# Editing a nanobody against a YdhG-like protein

The target was a bacterial YdhG-like domain-containing protein, possibly represented here by a single domain.

Target sequence: MPAKKPTTIAQYVAAAPSAGRSHLKQIYAILKSVAPDAEETIKWNTPFFVEPRFVFAFAPFKAHCAFTPNAATLAHFQKELKAYKTTKNFLQVPYADEVPEDLIRRMAIHSLEVVTARDDDSFWKTDSEQVPQ

Its site spanned two helical stretches and neighbouring loops, mixing acidic and hydrophobic side chains. The binder was a nanobody (VHH), numbered sequentially rather than by an antibody scheme.

Starting binder: QVQLQESGGGLVQAGGSLRLSCAASGTIYGANPMGWYRQAPGKQREWVAGITYTGNTKYADFVKGRFTISRDNAKNTVFLQMNSLKPEDTAVYYCNRRGFTRRRSDGPWGKGTQVTVSS

Backbone model:
């Protein structure tokens, strides 16, 4: 494995700058425990979980990390998310704050459930209630 | 050590009841939807019932209200309460992840638990 460019999420988190490493480790552990079968991949220098569609992602920034569930999950939790820093597409967790582990776990569970509870054996069929990003 | 362990099967007379249990490792269970499947000799494995992590359930048409799937997420365990059993329910029963529908029913599989319904 090239030391410069991690190819697994575990390596990515271990190599992250120290300011956010503890937060990334906590978030990764939660997401792995929720979706142990999801494919872990790094795209655009960002950890992703897919099964087989996007389930969630997370990313470090200078002073916070971001957790990105699917859009249905963001909508489902919108009232509770008012108590947190958010952008259009993700929950922000400042490194100065504790990781909201229960919230992230519940959002991750919902995001996985949205993806894996589809009984459509074909992804070519249109689903008017689910338009994945 | 074992990733999936089904139990609770046995021999029962038609009209009887059985309760199946499935203990799964955390690496199988996670927050996955879970399901029960069955396979009779010489037949393909077929989906029986599924349950999401939050408790939403679905059943195959042949169940017709006779079976109830449930789960205990703290113990990584899935159950199938089978009532009003018929001889055609005779099969080896398996549990697995991604079992809310038939979409993802590939392995790994446990040994299953035999259910035999005598007439």
């Amino acid at each position: 494995m090239p030391a410069k460019k991690p190819t697994t999420i575990a390596q990515y988190v271990a190599a992250a700058p120290s300011a956010g490493r503890s937060h990334l480790k906590q978030i990764y552990a939660i997401l792995k425990s929720v979706a142990p079968d999801a494919e872990e991949t790094i795209k655009w220098n960002t950890p992703f979980f897919v099964e087989p569609r996007f389930v969630f992602a997370f990313a470090p920034f200078k002073a916070h990390c971001a957790f990105t569930p699917n859009a249905a999950t963001l909508a489902h939790f919108q009232k509770e998310l008012k108590a947190y820093k958010t952008t259009k597409n993700f929950l922000q967790v400042p490194y100065a704050d504790e990781v909201p582990e229960d919230l992230i776990r519940r959002m991750a569970i919902h995001s996985l459930e949205v993806v894996t509870a589809r009984d459509d054996d074909s992804f070519w069929k249109t689903d008017s209630e689910q338009v994945p990003q | 050590q074992v990733q999936l362990q089904e139990s609770g099967g046995g021999l029962v007379q038609a009209g009887g009841s059985l309760r199946l249990s499935c203990a799964a490792s955390g690496t199988i269970y996670g927050a996955n939807p879970m399901g029960w499947y069955r396979q009779a000799p010489g037949k393909q494995r077929e989906w029986v019932a599924g349950i999401t992590y939050t408790g939403n359930t679905k059943y195959a048409d042949f169940v017709k209200g006779r079976f109830t799937i449930s789960r205990d997420n703290a113990k990584n365990t899935v159950f199938l309460q089978m009532n009003s059993l018929k001889p055609e329910d005779t099969a080896v029963y398996y549990c697995n992840r991604r079992g809310f529908t038939r979409r993802r029913s590939d392995g790994p599989w446990g040994k299953g638990t035999q259910v035999t319904v005598s007439s």

All structures and binding effects below were computed, so they are plausible estimates rather than measurements. Each candidate was made by editing the best design so far and was compared with it.

## G30F+R97T+R104F

Binder G30 in CDR1 grazed target S33, V34 and P36. In CDR3, R97 formed a salt bridge with target D37, while R104 had no steady partner. With these edits, predicted affinity fell sharply, and they were dropped. No reliable pose emerged. Losing the salt bridge may have mattered, but the edits could not be separated.

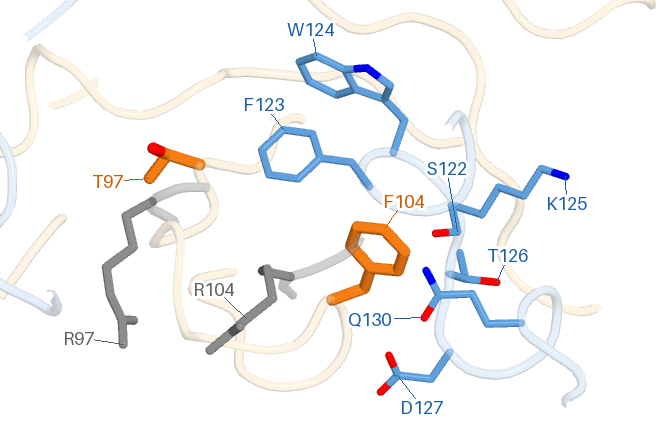
R104F and R97T near target F123, W124 and K125, with old side chains gray, new ones orange and target residues blue. Throughout, dashed lines are the polar contacts of just the one model drawn; the text counts only contacts that most of the models share.

## P33N+R98N+F100L

Binder P33 in CDR1 rested on target T116. In CDR3, R98 paired with target E51 and hydrogen-bonded to the D37 backbone, and F100 lay against target A117. This candidate was expected to bind far more weakly and was set aside. Its placement was uncertain, perhaps because a charge pair and two packing contacts were disturbed together.

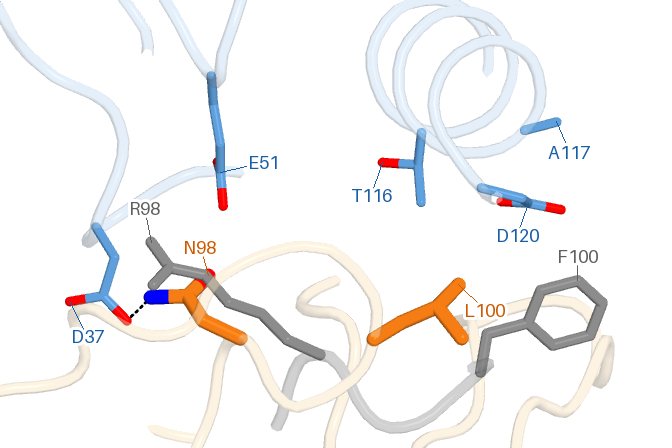
R98N and F100L with target D37, E51, T116 and A117.

## I28M+G30R+R102Y

In CDR1, binder I28 brushed target D37 and G30 brushed target S33, V34 and P36; R102 in CDR3 had no lasting contact. Following the edits, modelled binding was greatly reduced, so the starting design stayed. There was no dependable pose, and such faint original contacts did not explain the loss.

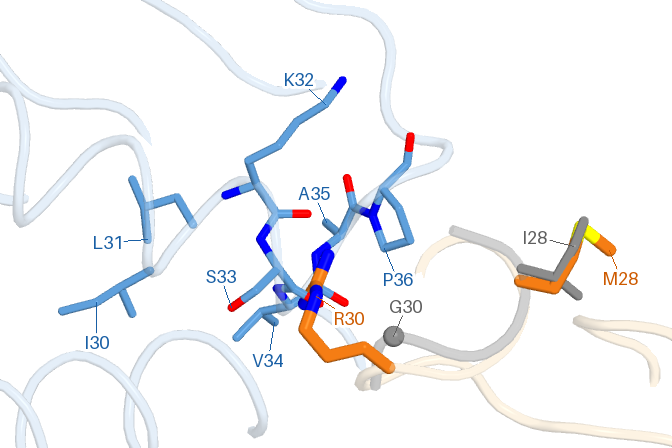
G30R and I28M, laid onto the earlier pose, near target S33, V34 and P36.

## N32Y

Binder N32 in CDR1 made a hydrogen bond to target D37. Next to the starting design, N32Y was predicted to bind better, and it became the best design so far.

The tyrosine packed against target A35, P36, D37, E51 and L112 and hydrogen-bonded to E51 and the D37 backbone. The pose shifted: binder I28 settled on target P36, while binder R97 and R103 stopped packing on target D37 and F123, respectively. Tyrosine probably suited this partly polar patch because its ring covers nonpolar surface while its hydroxyl can bond to an acid.

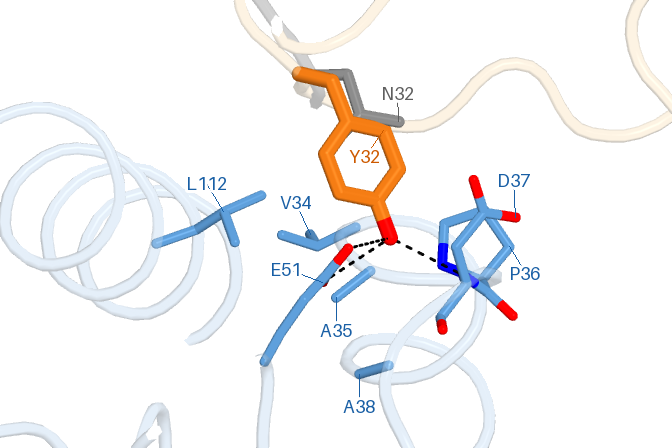
N32Y among target A35, P36, D37, E51 and L112.

## A31Y

Binder A31 in CDR1 sat against target V34 and I109 and shared a backbone-to-backbone hydrogen bond with V34. With A31Y, computed affinity dropped steeply, and alanine was retained.

The ring still touched both residues, but the backbone bond disappeared and the binder moved. Binder I28 left target P36, and Y32 lost its packing on target A35 and D37. The larger side chain likely prevented the loop's close approach.

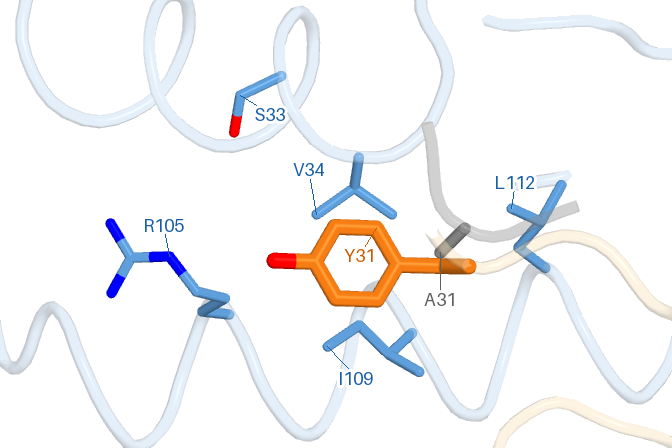
A31Y beside target V34, I109 and L112.

## I28T+R98K+F100Y

Binder I28 packed on target P36, R98 formed salt bridges with target D37 and E51, and F100 now only skimmed target A117. With this trio, binding was expected to increase over the best design so far, and all three edits were carried forward.

K98 kept both salt bridges and packed on D37 instead of E51. Y100 rested more fully on A117, while T28 only grazed target S33 and P36. A better CDR3 fit with its charge preserved was a plausible cause, though no single edit could be credited.

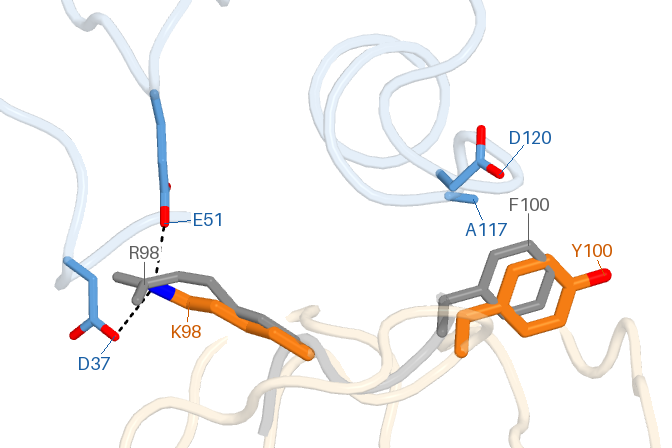
R98K and F100Y with target D37, E51 and A117.

## Y53L+R102L

Binder Y53 in CDR2 lay on target I109, its backbone hydrogen-bonded to target E113; R102 still lacked a steady partner. Following these edits, predicted binding was much reduced, and neither was kept. The pose was unresolved. Leucine may have covered I109 less well than a flat ring, although R102L could also have contributed.

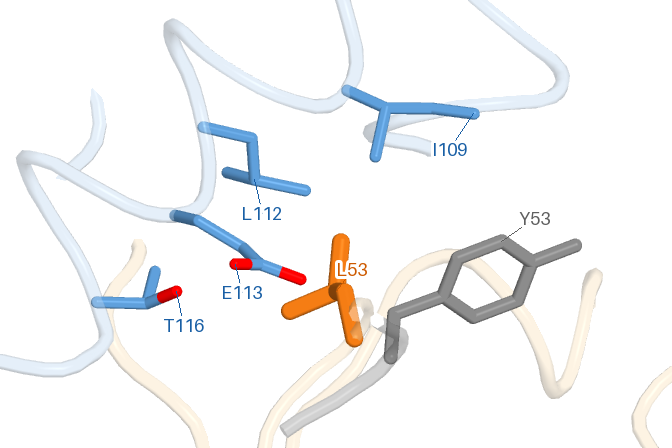
Y53L, laid onto the earlier pose, near target I109 and E113.

## G30S+R97K

Binder G30 lightly touched target S33, V34 and P36, and R97 paired with target D37. Next to the best design so far, this candidate bound far worse in the prediction and was discarded. It had no trustworthy pose despite conserving the charge. Either glycine's backbone freedom or arginine's reach might have been needed.

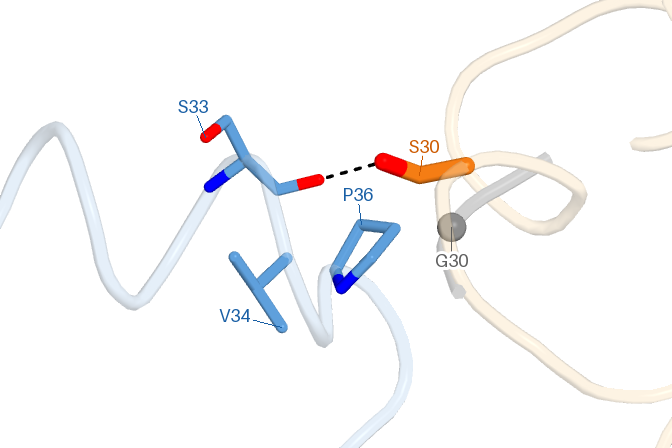
G30S near target S33, V34 and P36.

## Y32T+K58S

Binder Y32 was hydrogen-bonded into the patch around target D37 and E51, also reaching L112 and T116. K58 in CDR2 formed a salt bridge with target D119. With both replaced, predicted affinity fell heavily, and the edits were dropped.

T32 merely brushed target V34, E51 and L112, and S58 held no steady contact. In the shifted pose, binder K98 lost target D37 and packed on E51, while binder R97 packed on D37. Threonine was probably too short to fill the patch, though the loss at position 58 may have added to this.

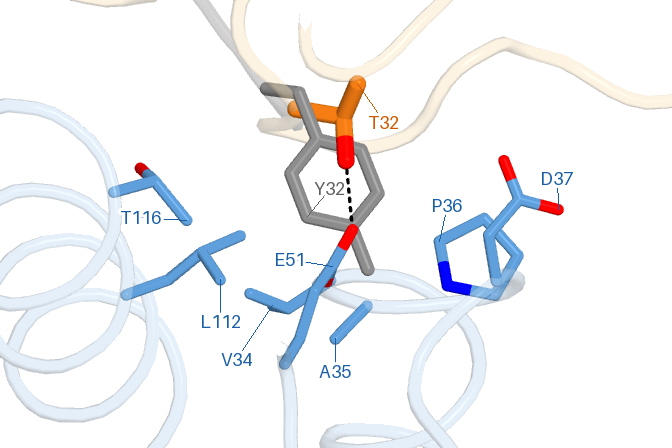
Y32T with target P36, D37, E51 and L112.

## K98E

Binder K98 bridged the two target acids D37 and E51. Once it became glutamate, binding was expected to decrease greatly, so lysine stayed.

E98 lost both partners and only grazed target F123. The pose rearranged: binder R97 paired with target E51, Y100 moved from target A117 to E51 and P52, and T101 left target D119. Repulsion between like charges was the likely cause.

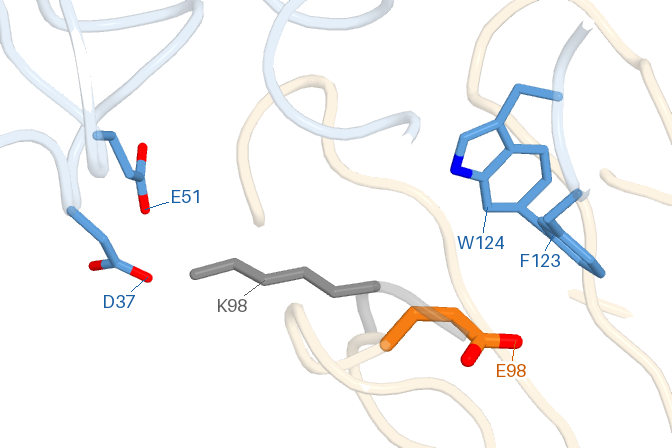
K98E with target D37, E51, F123 and W124.

## Y53R

The ring of binder Y53 covered target I109, next to its backbone bond with target E113. Following Y53R, computed binding was strongly reduced, and tyrosine was kept. No credible pose remained. Together with the leucine candidate, this suggested that I109 was better served by an aromatic face than by an aliphatic or charged chain.

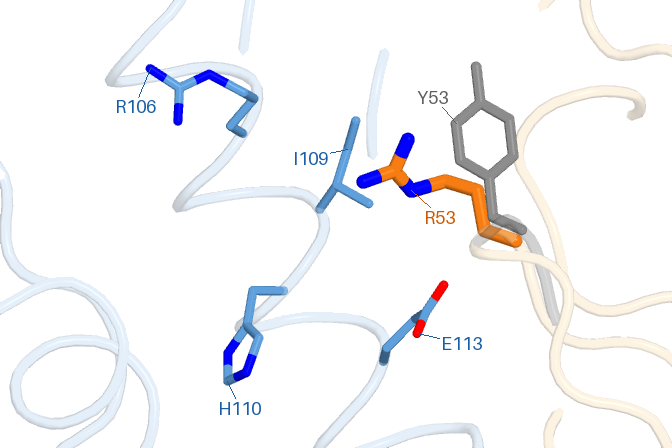
Y53R, laid onto the earlier pose, near target R106, I109 and E113.

## T52N+D106G

Binder T52 in CDR2 by now only brushed target E113 and A117. Binder D106 in CDR3 held a negative charge close to target D37. Next to the best design so far, this candidate was predicted to bind better, and it took over that place.

N52 packed against E113, and G106 made no steady contact. Relief of repulsion near D37, closer CDR2 packing, or both could account for the gain.

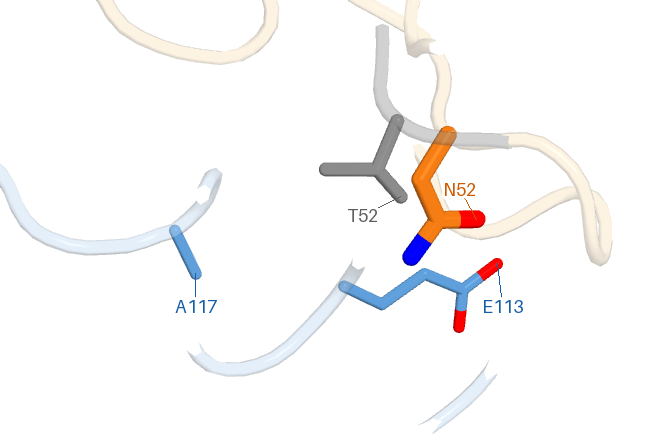
T52N beside target E113 and A117.

## G30S+A31G+P33V

In CDR1, binder G30 skimmed target S33, V34 and P36; A31 bonded to the target V34 backbone and packed on V34 and I109; and P33 rested on target T116. With these edits, modelled affinity fell a long way, and none was kept. The binder had no settled position. Changing glycine and proline positions together may have reshaped the loop.

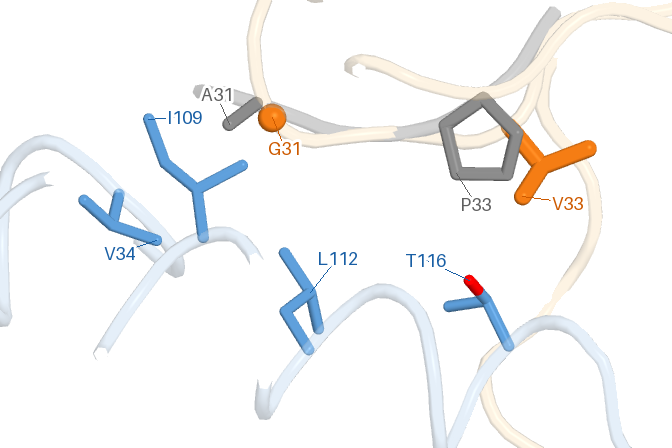
A31G and P33V, laid onto the earlier pose, near target V34, I109 and T116.

## Y32F+R103N+R104I

Binder Y32 hydrogen-bonded to target E51 and the backbone of D37 and A38. In CDR3, R103 now paired with target D121 and bonded to the D119 backbone, while R104 lay on target W124. This candidate was expected to bind far less well and was set aside. It yielded no reliable pose. Removing the hydroxyl could have mattered, but so could removing either arginine.

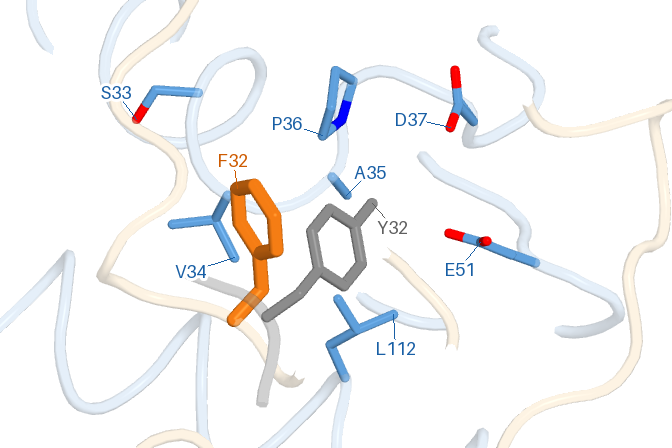
Y32F among target P36, D37, E51 and L112.

## Y32M+Y53Q+R104L

Binder Y32 filled the patch between target P36, E51 and L112, Y53 covered target I109, and R104 touched target W124. Following these edits, predicted binding was severely reduced, and they were discarded. Placement was uncertain, plausibly because flexible chains replaced two well-packed rings.

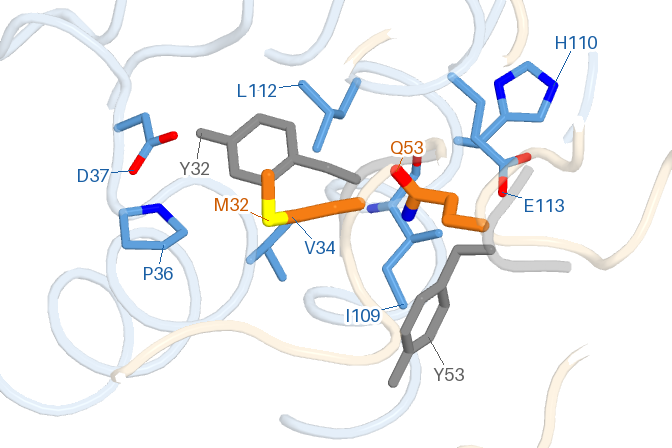
Y32M and Y53Q, laid onto the earlier pose, near target D37, I109 and L112.

## P33A

Binder P33, directly after Y32, packed on target T116. Next to the best design so far, P33A was computed to bind far worse, so proline stayed. No dependable pose was found. One small contact seemed insufficient to explain this; proline's rigid backbone may also have positioned Y32, consistent with the earlier asparagine and valine candidates.

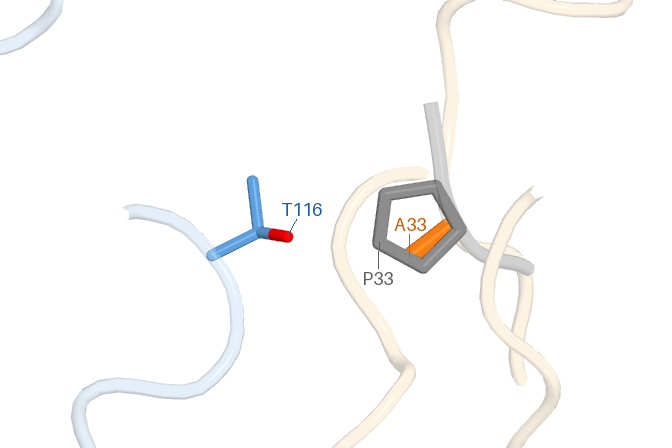
P33A, laid onto the earlier pose, beside target T116.

## Y32A+T54H+R103K

Binder Y32 occupied the patch around target D37 and E51, T54 in CDR2 hydrogen-bonded to target E113, and R103 engaged target D119 and D121. With these edits, predicted affinity dropped sharply, and they were not adopted. The pose was unresolved. Alanine presumably left the patch empty, but the other edits also altered hydrogen-bonding residues.

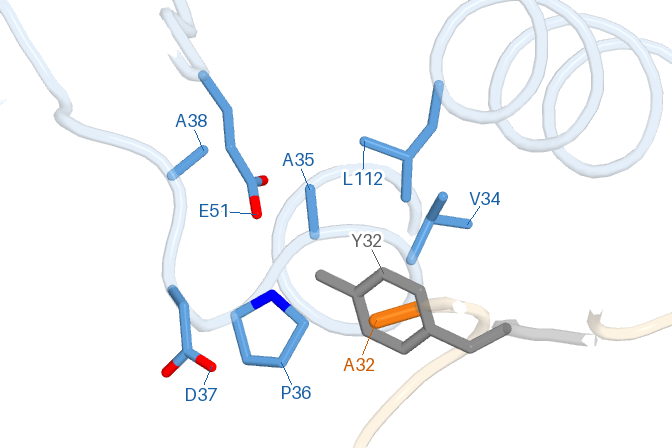
Y32A among target P36, D37, E51 and L112.

## Y32K

Binder Y32 combined packing on target A35, P36 and L112 with hydrogen bonds around target D37 and E51. With lysine there, binding was expected to decrease steeply, and tyrosine was retained. No convincing pose formed. A positive charge near two acids apparently could not replace the ring and hydroxyl.

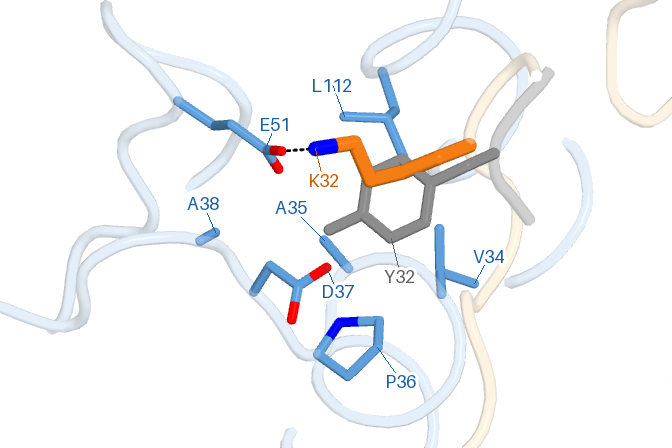
Y32K among target P36, D37, E51 and L112.

## The resulting design

The overall best carried I28T+N32Y+T52N+R98K+F100Y+D106G. It was predicted to bind far better than the starting design, with a confidently modelled interface.

Final binder: QVQLQESGGGLVQAGGSLRLSCAASGTTYGAYPMGWYRQAPGKQREWVAGINYTGNTKYADFVKGRFTISRDNAKNTVFLQMNSLKPEDTAVYYCNRKGYTRRRSGGPWGKGTQVTVSS

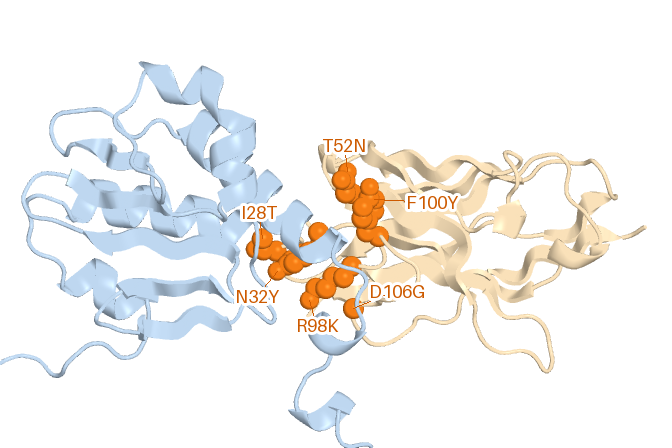
The final complex, with the target pale blue, the binder pale orange and side chains changed from the start as orange spheres.

## What this target wants from a binder

In CDR1, the predictions favored a small A31 against target V34 and I109, tyrosine at 32 to pack and hydrogen-bond around target D37 and E51, and a rigid P33 on target T116. In CDR2, they favored aromatic Y53 on target I109, with small polar N52 and T54 against target E113.

In CDR3, they favored positive side chains facing the target's acids: R97 at D37, K98 at D37 and E51, and R103 at D121. Binder Y100, T101 and R104 added packing on target A117, D119 and W124, respectively.

Single edits argued against bulk at binder position 31, lysine at 32, alanine at 33, arginine at 53 and an acid at 98. Keeping G30, R97, T54, R103 and R104 and avoiding an acid at 106 also looked prudent, though those positions were only changed in combination, as were 28, 52 and 100.